Q: What surface does this nanobody cover on the ATP synthase epsilon chain from Actinomycetes?

The target sequence is: MAALHVELVSAERQVWAGGASRLSVRTVEGELGVMPGHEPLLAVLADGEVRITATEGESLTAVVSGGFVSVDHDRAVVVAEDVDVQGAAGSASR

The starting nanobody is: QLQLVESGGGLVQAGGSMRLSCAASGFTLDLYVGWHRQAPGKQRELVAKIVLGRISYDDSVKGRFTISRDNTKNTVYLQMNSLKVEDTAVYYCAAVHVSGTKANFYWGQGTQVTVSS

Predicted structure:
Amino acid sequence: MAALHVELVSAERQVWAGGASRLSVRTVEGELGVMPGHEPLLAVLADGEVRITATEGESLTAVVSGGFVSVDHDRAVVVAEDVDVQGAAGSASR
Amino acid sequence: QLQLVESGGGLVQAGGSMRLSCAASGFTLDLYVGWHRQAPGKQRELVAKIVLGRISYDDSVKGRFTISRDNTKNTVYLQMNSLKVEDTAVYYCAAVHVSGTKANFYWGQGTQVTVSS
């Protein structure tokens, strides 16, 4: 079973890192769903929700502003200036 | 070694102009580069940025400040016109570098801009 390796980084810290079956983001071109096998991509994020469906551990939902997403070879990096984790501060879970 | 160096700050009269520069070494300014500022006693705030070629500005500086990039010099600029006393701050350049699956924000040491009345 293939997995996507996701990192979510803010200007202040790494917010989440781990294996995921799906990453959902809002780009300036529209909603984007990323799964293992996705073609290479660089896109500008719109303000909005990022959802990470973890393969192990807790999944994450966050609201982000400013930034981009980079996908290549089943690796996805989400960079945003501000990240507001829903229900918890400063960690990838809760 | 990865480094961002700001220059161009100083003292200027209100209504004046100033251009800041930020040169990168050790990586390319191609993903995210931006200017932030921090006034005494305040949180650091975004001023202007270029993200994958898309430019945006904070509302407080629209029409007065212009961000630009020279890829051949690996340098980003901030042209500041019609300066106001409230523009007084330390101005920081920020950029993102991605290596493999790791991404990091890099920050310069800052350059002081002081606008006097």

A: It covers mostly beta strands, where the target's hydrophobic L42, V44, F68 and V79 lie alongside its charged E7, R75 and E81. Numbering is sequential along each chain and follows no antibody scheme. All structures and binding changes here are computed rather than measured. Each candidate is built on and compared with the template, the best design so far.

Q: In the binder's CDR3, F105 rests against target S10, A11 and V79. What does F105G do?

A: It is predicted to diminish binding. The modelled pose is uncertain, but glycine presumably leaves the surface under the ring uncovered.

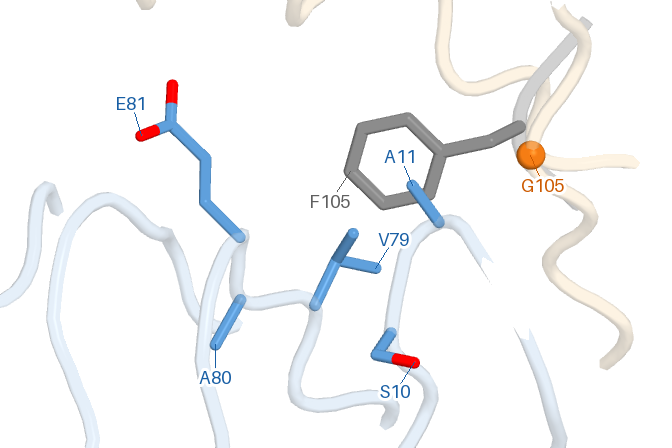
F105G is shown with the old side chain in gray, the new residue in orange, and target S10, A11, V79, A80 and E81 in blue. Throughout, dashed lines are the polar contacts of just the one model drawn; the discussion ignores those that don't recur across predictions.

Q: What about a larger ring on that patch, with F105W?

A: This scores below the template. No reliable pose emerges, so it is only an inference that tryptophan is too bulky here.

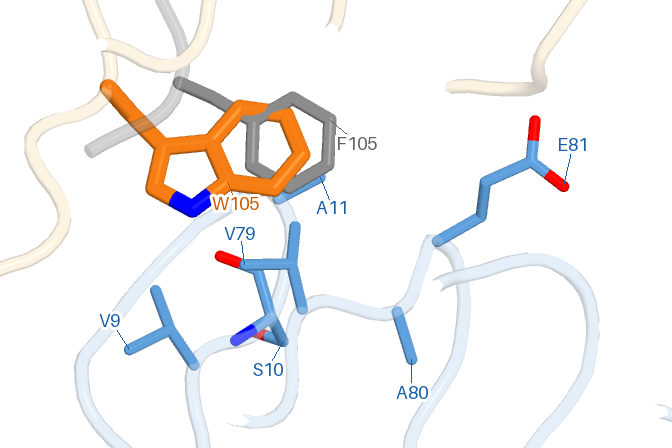
F105W is shown beside target V9, S10, A11 and V79.

Q: And F105T at the same spot?

A: Predicted affinity is lower, so F105 stays. The binder's placement is again doubtful, though a short, polar threonine probably cannot match the ring's coverage.

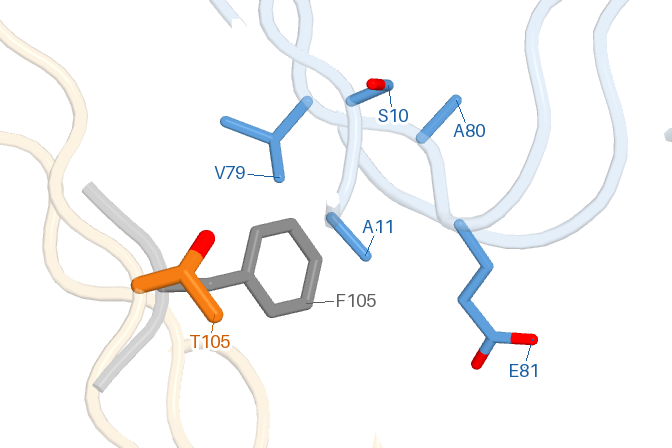
F105T is laid onto the template's pose, near target S10, A11 and V79.

Q: CDR1 residue L31 touches target L42 and F68, while N104 in CDR3 has no steady partner. How does L31N+N104A fare?

A: It is predicted to boost binding and becomes the template. N31 keeps target F68 but loses L42, and A104 grazes target V9. These contacts do not explain the gain, and neither substitution can be credited alone.

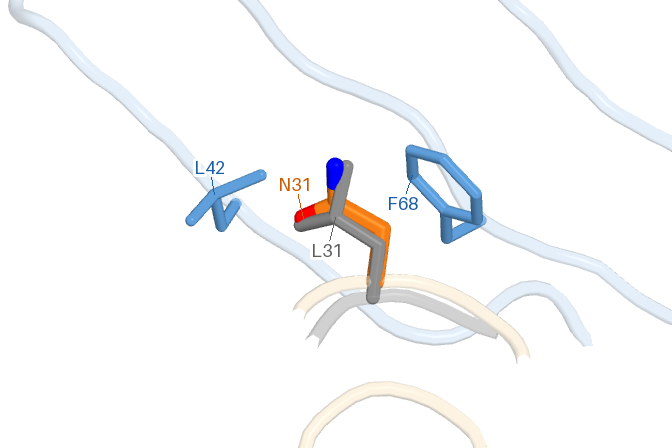
L31N is shown with target L42 and F68.

Q: Now N31 sits against target F68, and R54 in CDR2 brushes target V28 and V44. What happens with N31W+R54L?

A: The pair is expected to hurt. W31 reaches target L42 and F68, and L54 skims only V44, while binder Y32 loses its packing against F68. Tryptophan may crowd its neighbour, although removing the arginine could also matter.

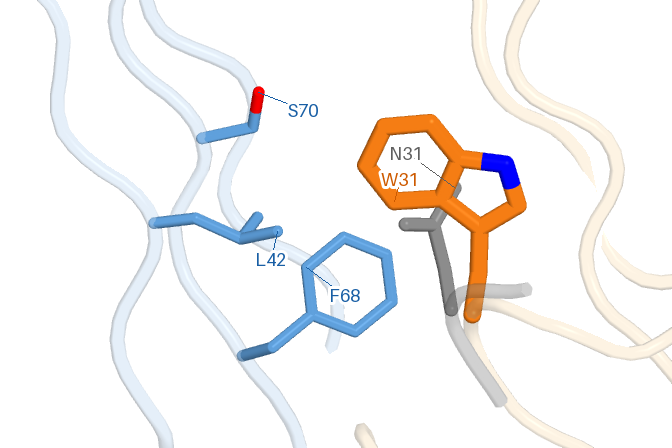
N31W is shown near target L42, F68 and S70.

Q: In CDR3, K102 makes a backbone hydrogen bond to target E7, and F105 now spans target S10, A11, V79, A80 and E81. What of K102N+F105L?

A: Predicted affinity is far lower, with no dependable pose. Losing the ring is a plausible cause, given the single substitutions at 105, but K102N may contribute.

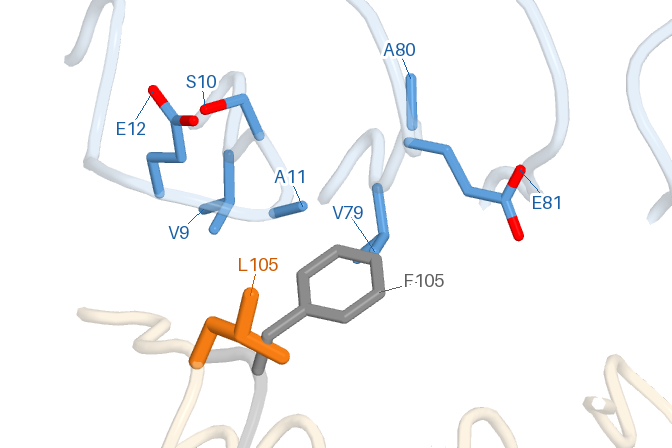
F105L is shown with target S10, A11, V79 and E81.

Q: With N31 still on target F68 and K102 bonded to target E7, what does N31L+K102S do?

A: It scores above the template and takes its place. L31 regains target L42 alongside F68, while S102 only brushes E7. Framework residue L46 now meets target E81, framework W107 hydrogen-bonds to the backbone of target A11, and F105 loses contact with E81. Leucine plausibly suits the hydrophobic patch, but its share cannot be separated from the serine's.

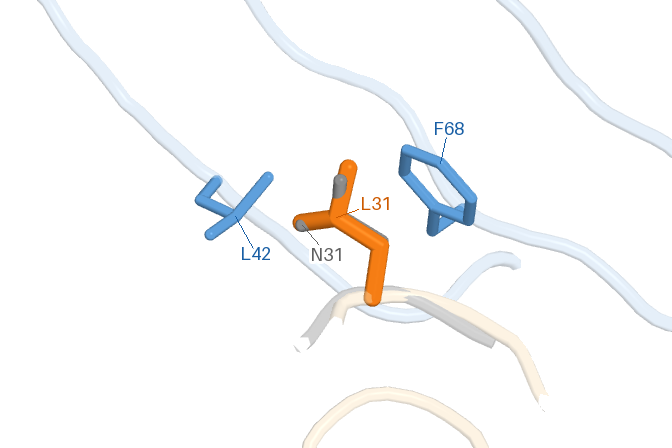
N31L is shown beside target L42 and F68.

Q: CDR2 residue L52 nestles among target L42, A43, V44 and F68, and A104 grazes target V9. How does L52Y+A104V compare?

A: It is predicted to diminish binding sharply. The pose is too uncertain to assign contacts. Both side chains grow, so either might overfill its space.

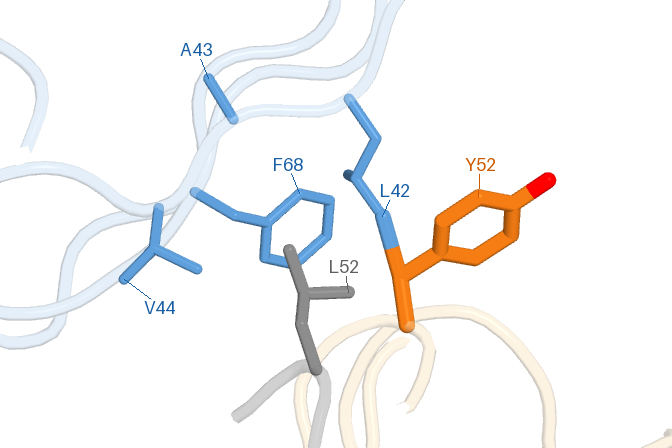
L52Y is shown with target L42, A43, V44 and F68.

Q: L31 lies on target L42 and F68, and CDR3 residue V96 on target F68 and V79. What about L31I+V96I?

A: This candidate scores far below the template and has no trustworthy pose. Both substitutions stay hydrophobic, which suggests that branching or size matters around target F68, at one position or both.

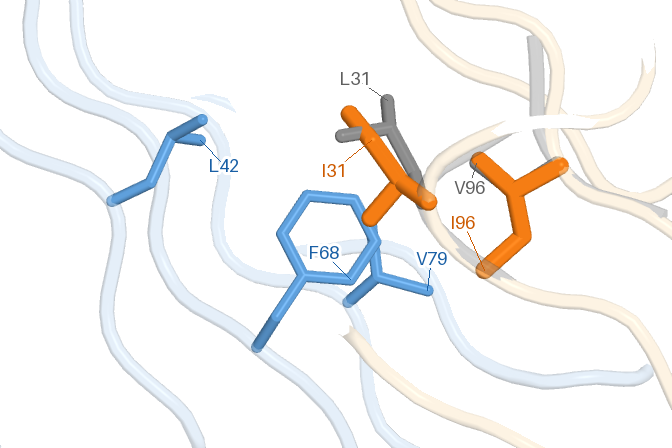
V96I and L31I are shown around target L42, F68 and V79.

Q: S99 in CDR3 has no lasting contact with the target. What does S99G change?

A: It is expected to help, and is carried into the template. G99 makes a backbone hydrogen bond to target R75, and neighbouring V98 settles against target V77. Glycine permits backbone angles that serine disfavors, which may let the loop lie closer to the strand.

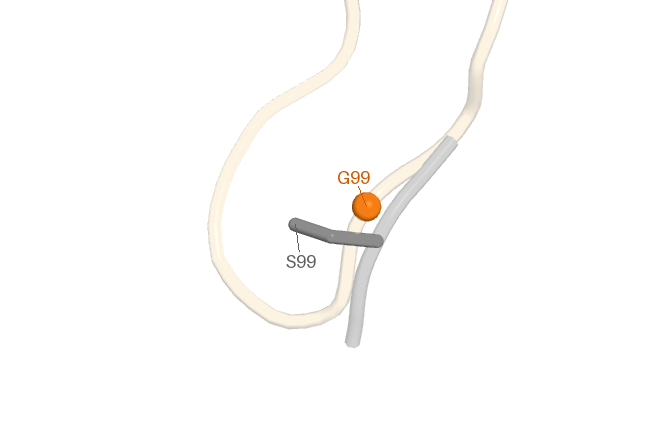
S99G is shown with no target residue near enough to be drawn.

Q: Here L31 still touches target L42 and F68, and F105 covers target S10, A11 and V79 through E81. How does L31I+F105G do?

A: Predicted affinity is much lower, and the binder cannot be placed with confidence. F105G alone is unfavorable in the starting design, so the missing ring probably contributes. The isoleucine's part remains unresolved.

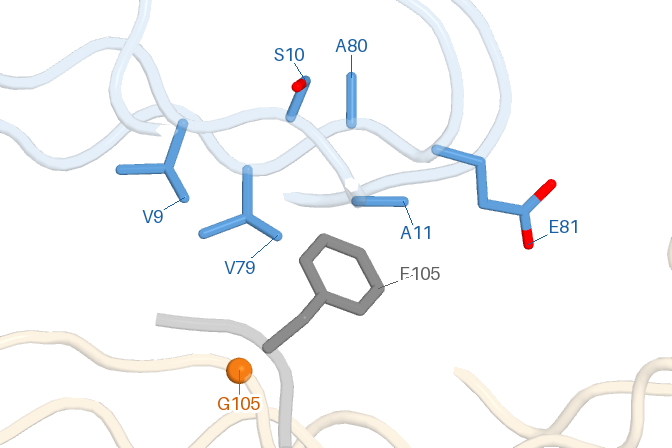
F105G is laid onto the template's pose, beside target S10, A11, V79 and E81.

Q: Y32 in CDR1 leans on target F68 and E81 and hydrogen-bonds to E81. What is the prediction for Y32L?

A: It is expected to hurt substantially. L32 keeps target F68 but loses E81, and binder K49 also stops packing against E81, although binder V51 gains target G67. Leucine lacks the reach and hydroxyl that seem to suit tyrosine to this glutamate.

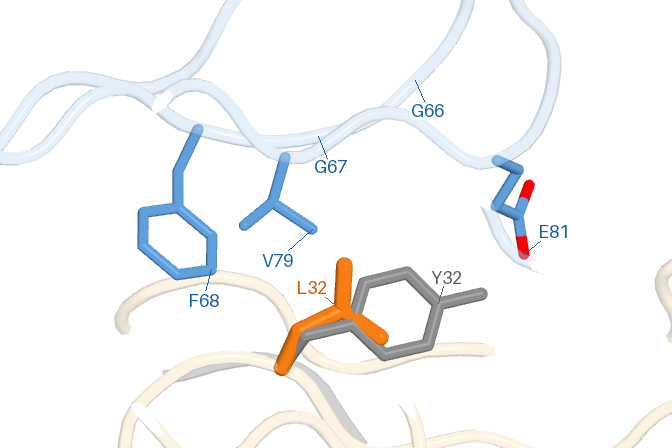
Y32L is shown with target G67, F68, V79 and E81.

Q: Returning to L52, among target L42, A43, V44 and F68, what does L52W do?

A: It scores far below the template. W52 retains target L42 and A43 but gives up V44 and F68, and the backbone hydrogen bond to target R75 shifts from G99 to V98. The broad, rigid ring probably cannot settle where leucine fits.

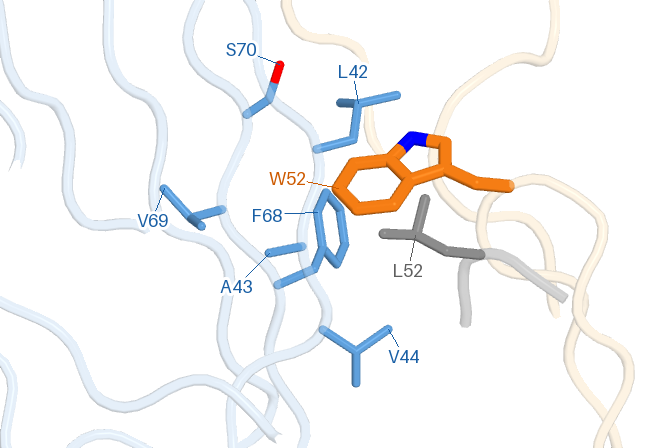
L52W is shown near target L42, A43, V44 and F68.

Q: In CDR3, G100 lightly touches target R75, and A103 has a backbone hydrogen bond to target E7. What about G100Y+A103W?

A: Together they are predicted to diminish binding greatly. W103 keeps the bond and adds packing against target F68 and V77, while Y100 finds no steady partner. Binder V51 gains target G67, but V98 loses target V77 and G99 loses its bond to target R75. The added bulk, or the loss of a flexible glycine, may push the loop out of place.

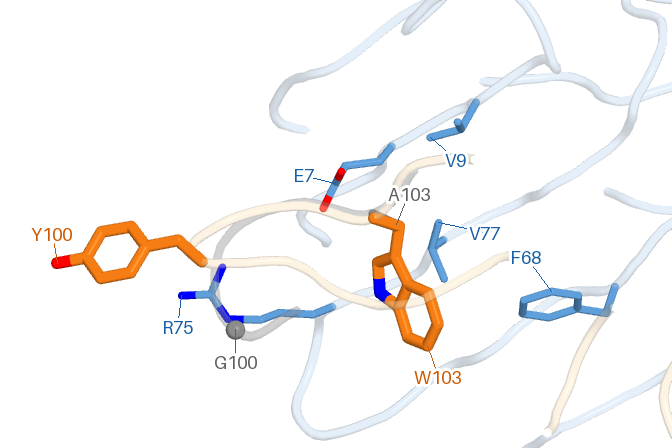
A103W and G100Y are shown with target E7, F68, R75 and V77.

Q: Y32N puts a polar side chain where tyrosine meets target F68 and E81. How does it fare?

A: Predicted affinity is far lower. N32 touches only F68, and binder F105 slips off target A80. Asparagine can form hydrogen bonds but is probably too short to reach target E81. As with leucine, keeping F68 appears insufficient.

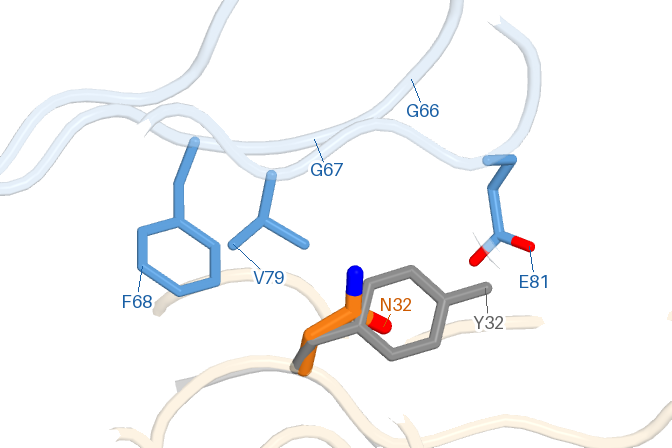
Y32N is shown beside target G67, F68, V79 and E81.

Q: V51 in CDR2 contacts target F68, and F105 lies across target S10, A11 and V79 through E81. What does V51M+F105M do?

A: It is expected to hurt considerably. M51 adds target G66 and G67, but M105 holds only A11, and binder Y32 loses target F68. A flexible methionine may cover less than the flat ring at 105, and the one at 51 may displace Y32.

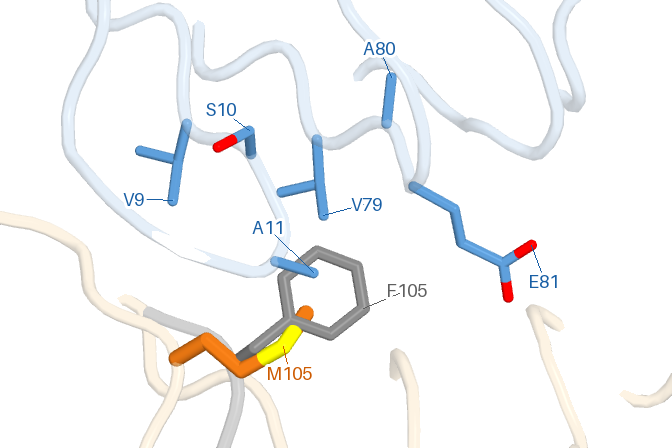
F105M is shown with target S10, A11, V79 and E81.

Q: Which design ranks highest overall?

A: The template carrying S99G+K102S+N104A, with L31 as in the starting sequence. Its predicted affinity is far higher than the start's, and its interface is modelled with confidence.

Its sequence is: QLQLVESGGGLVQAGGSMRLSCAASGFTLDLYVGWHRQAPGKQRELVAKIVLGRISYDDSVKGRFTISRDNTKNTVYLQMNSLKVEDTAVYYCAAVHVGGTSAAFYWGQGTQVTVSS

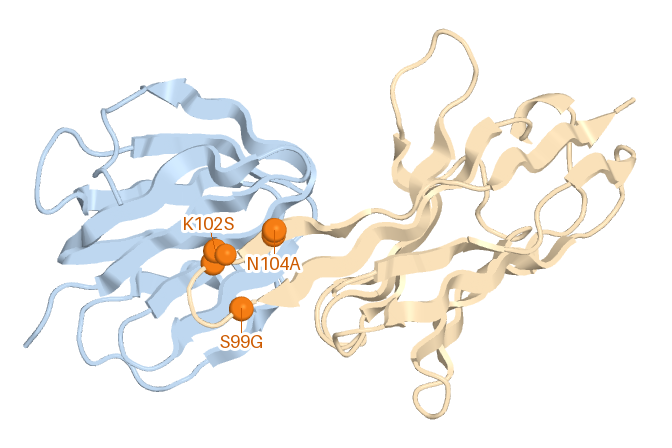
The whole complex shows the target in pale blue, the binder in pale orange, and S99G, K102S and N104A as orange spheres.

Q: What does this target want from a binder?

A: The predictions favor compact hydrophobic side chains around target F68, supplied by binder L31, V51, L52 and V96. They favor tyrosine at 32, reaching both F68 and E81 on the target, where binder K49 also forms a salt bridge to E81. At 105, phenylalanine is preferred over glycine, threonine and tryptophan for the patch between target A11 and V79.

In CDR3 they also favor glycine at 99, in a loop with backbone hydrogen bonds to target R75 and E7. Small residues at 102 and 104 accompany gains, though only in paired substitutions. The predictions argue against replacing Y32 or F105 or putting a large ring at 52, and, less cleanly, against adding bulk at 100 and 103. Extra contacts from a bigger side chain can come at the cost of those its neighbours already make.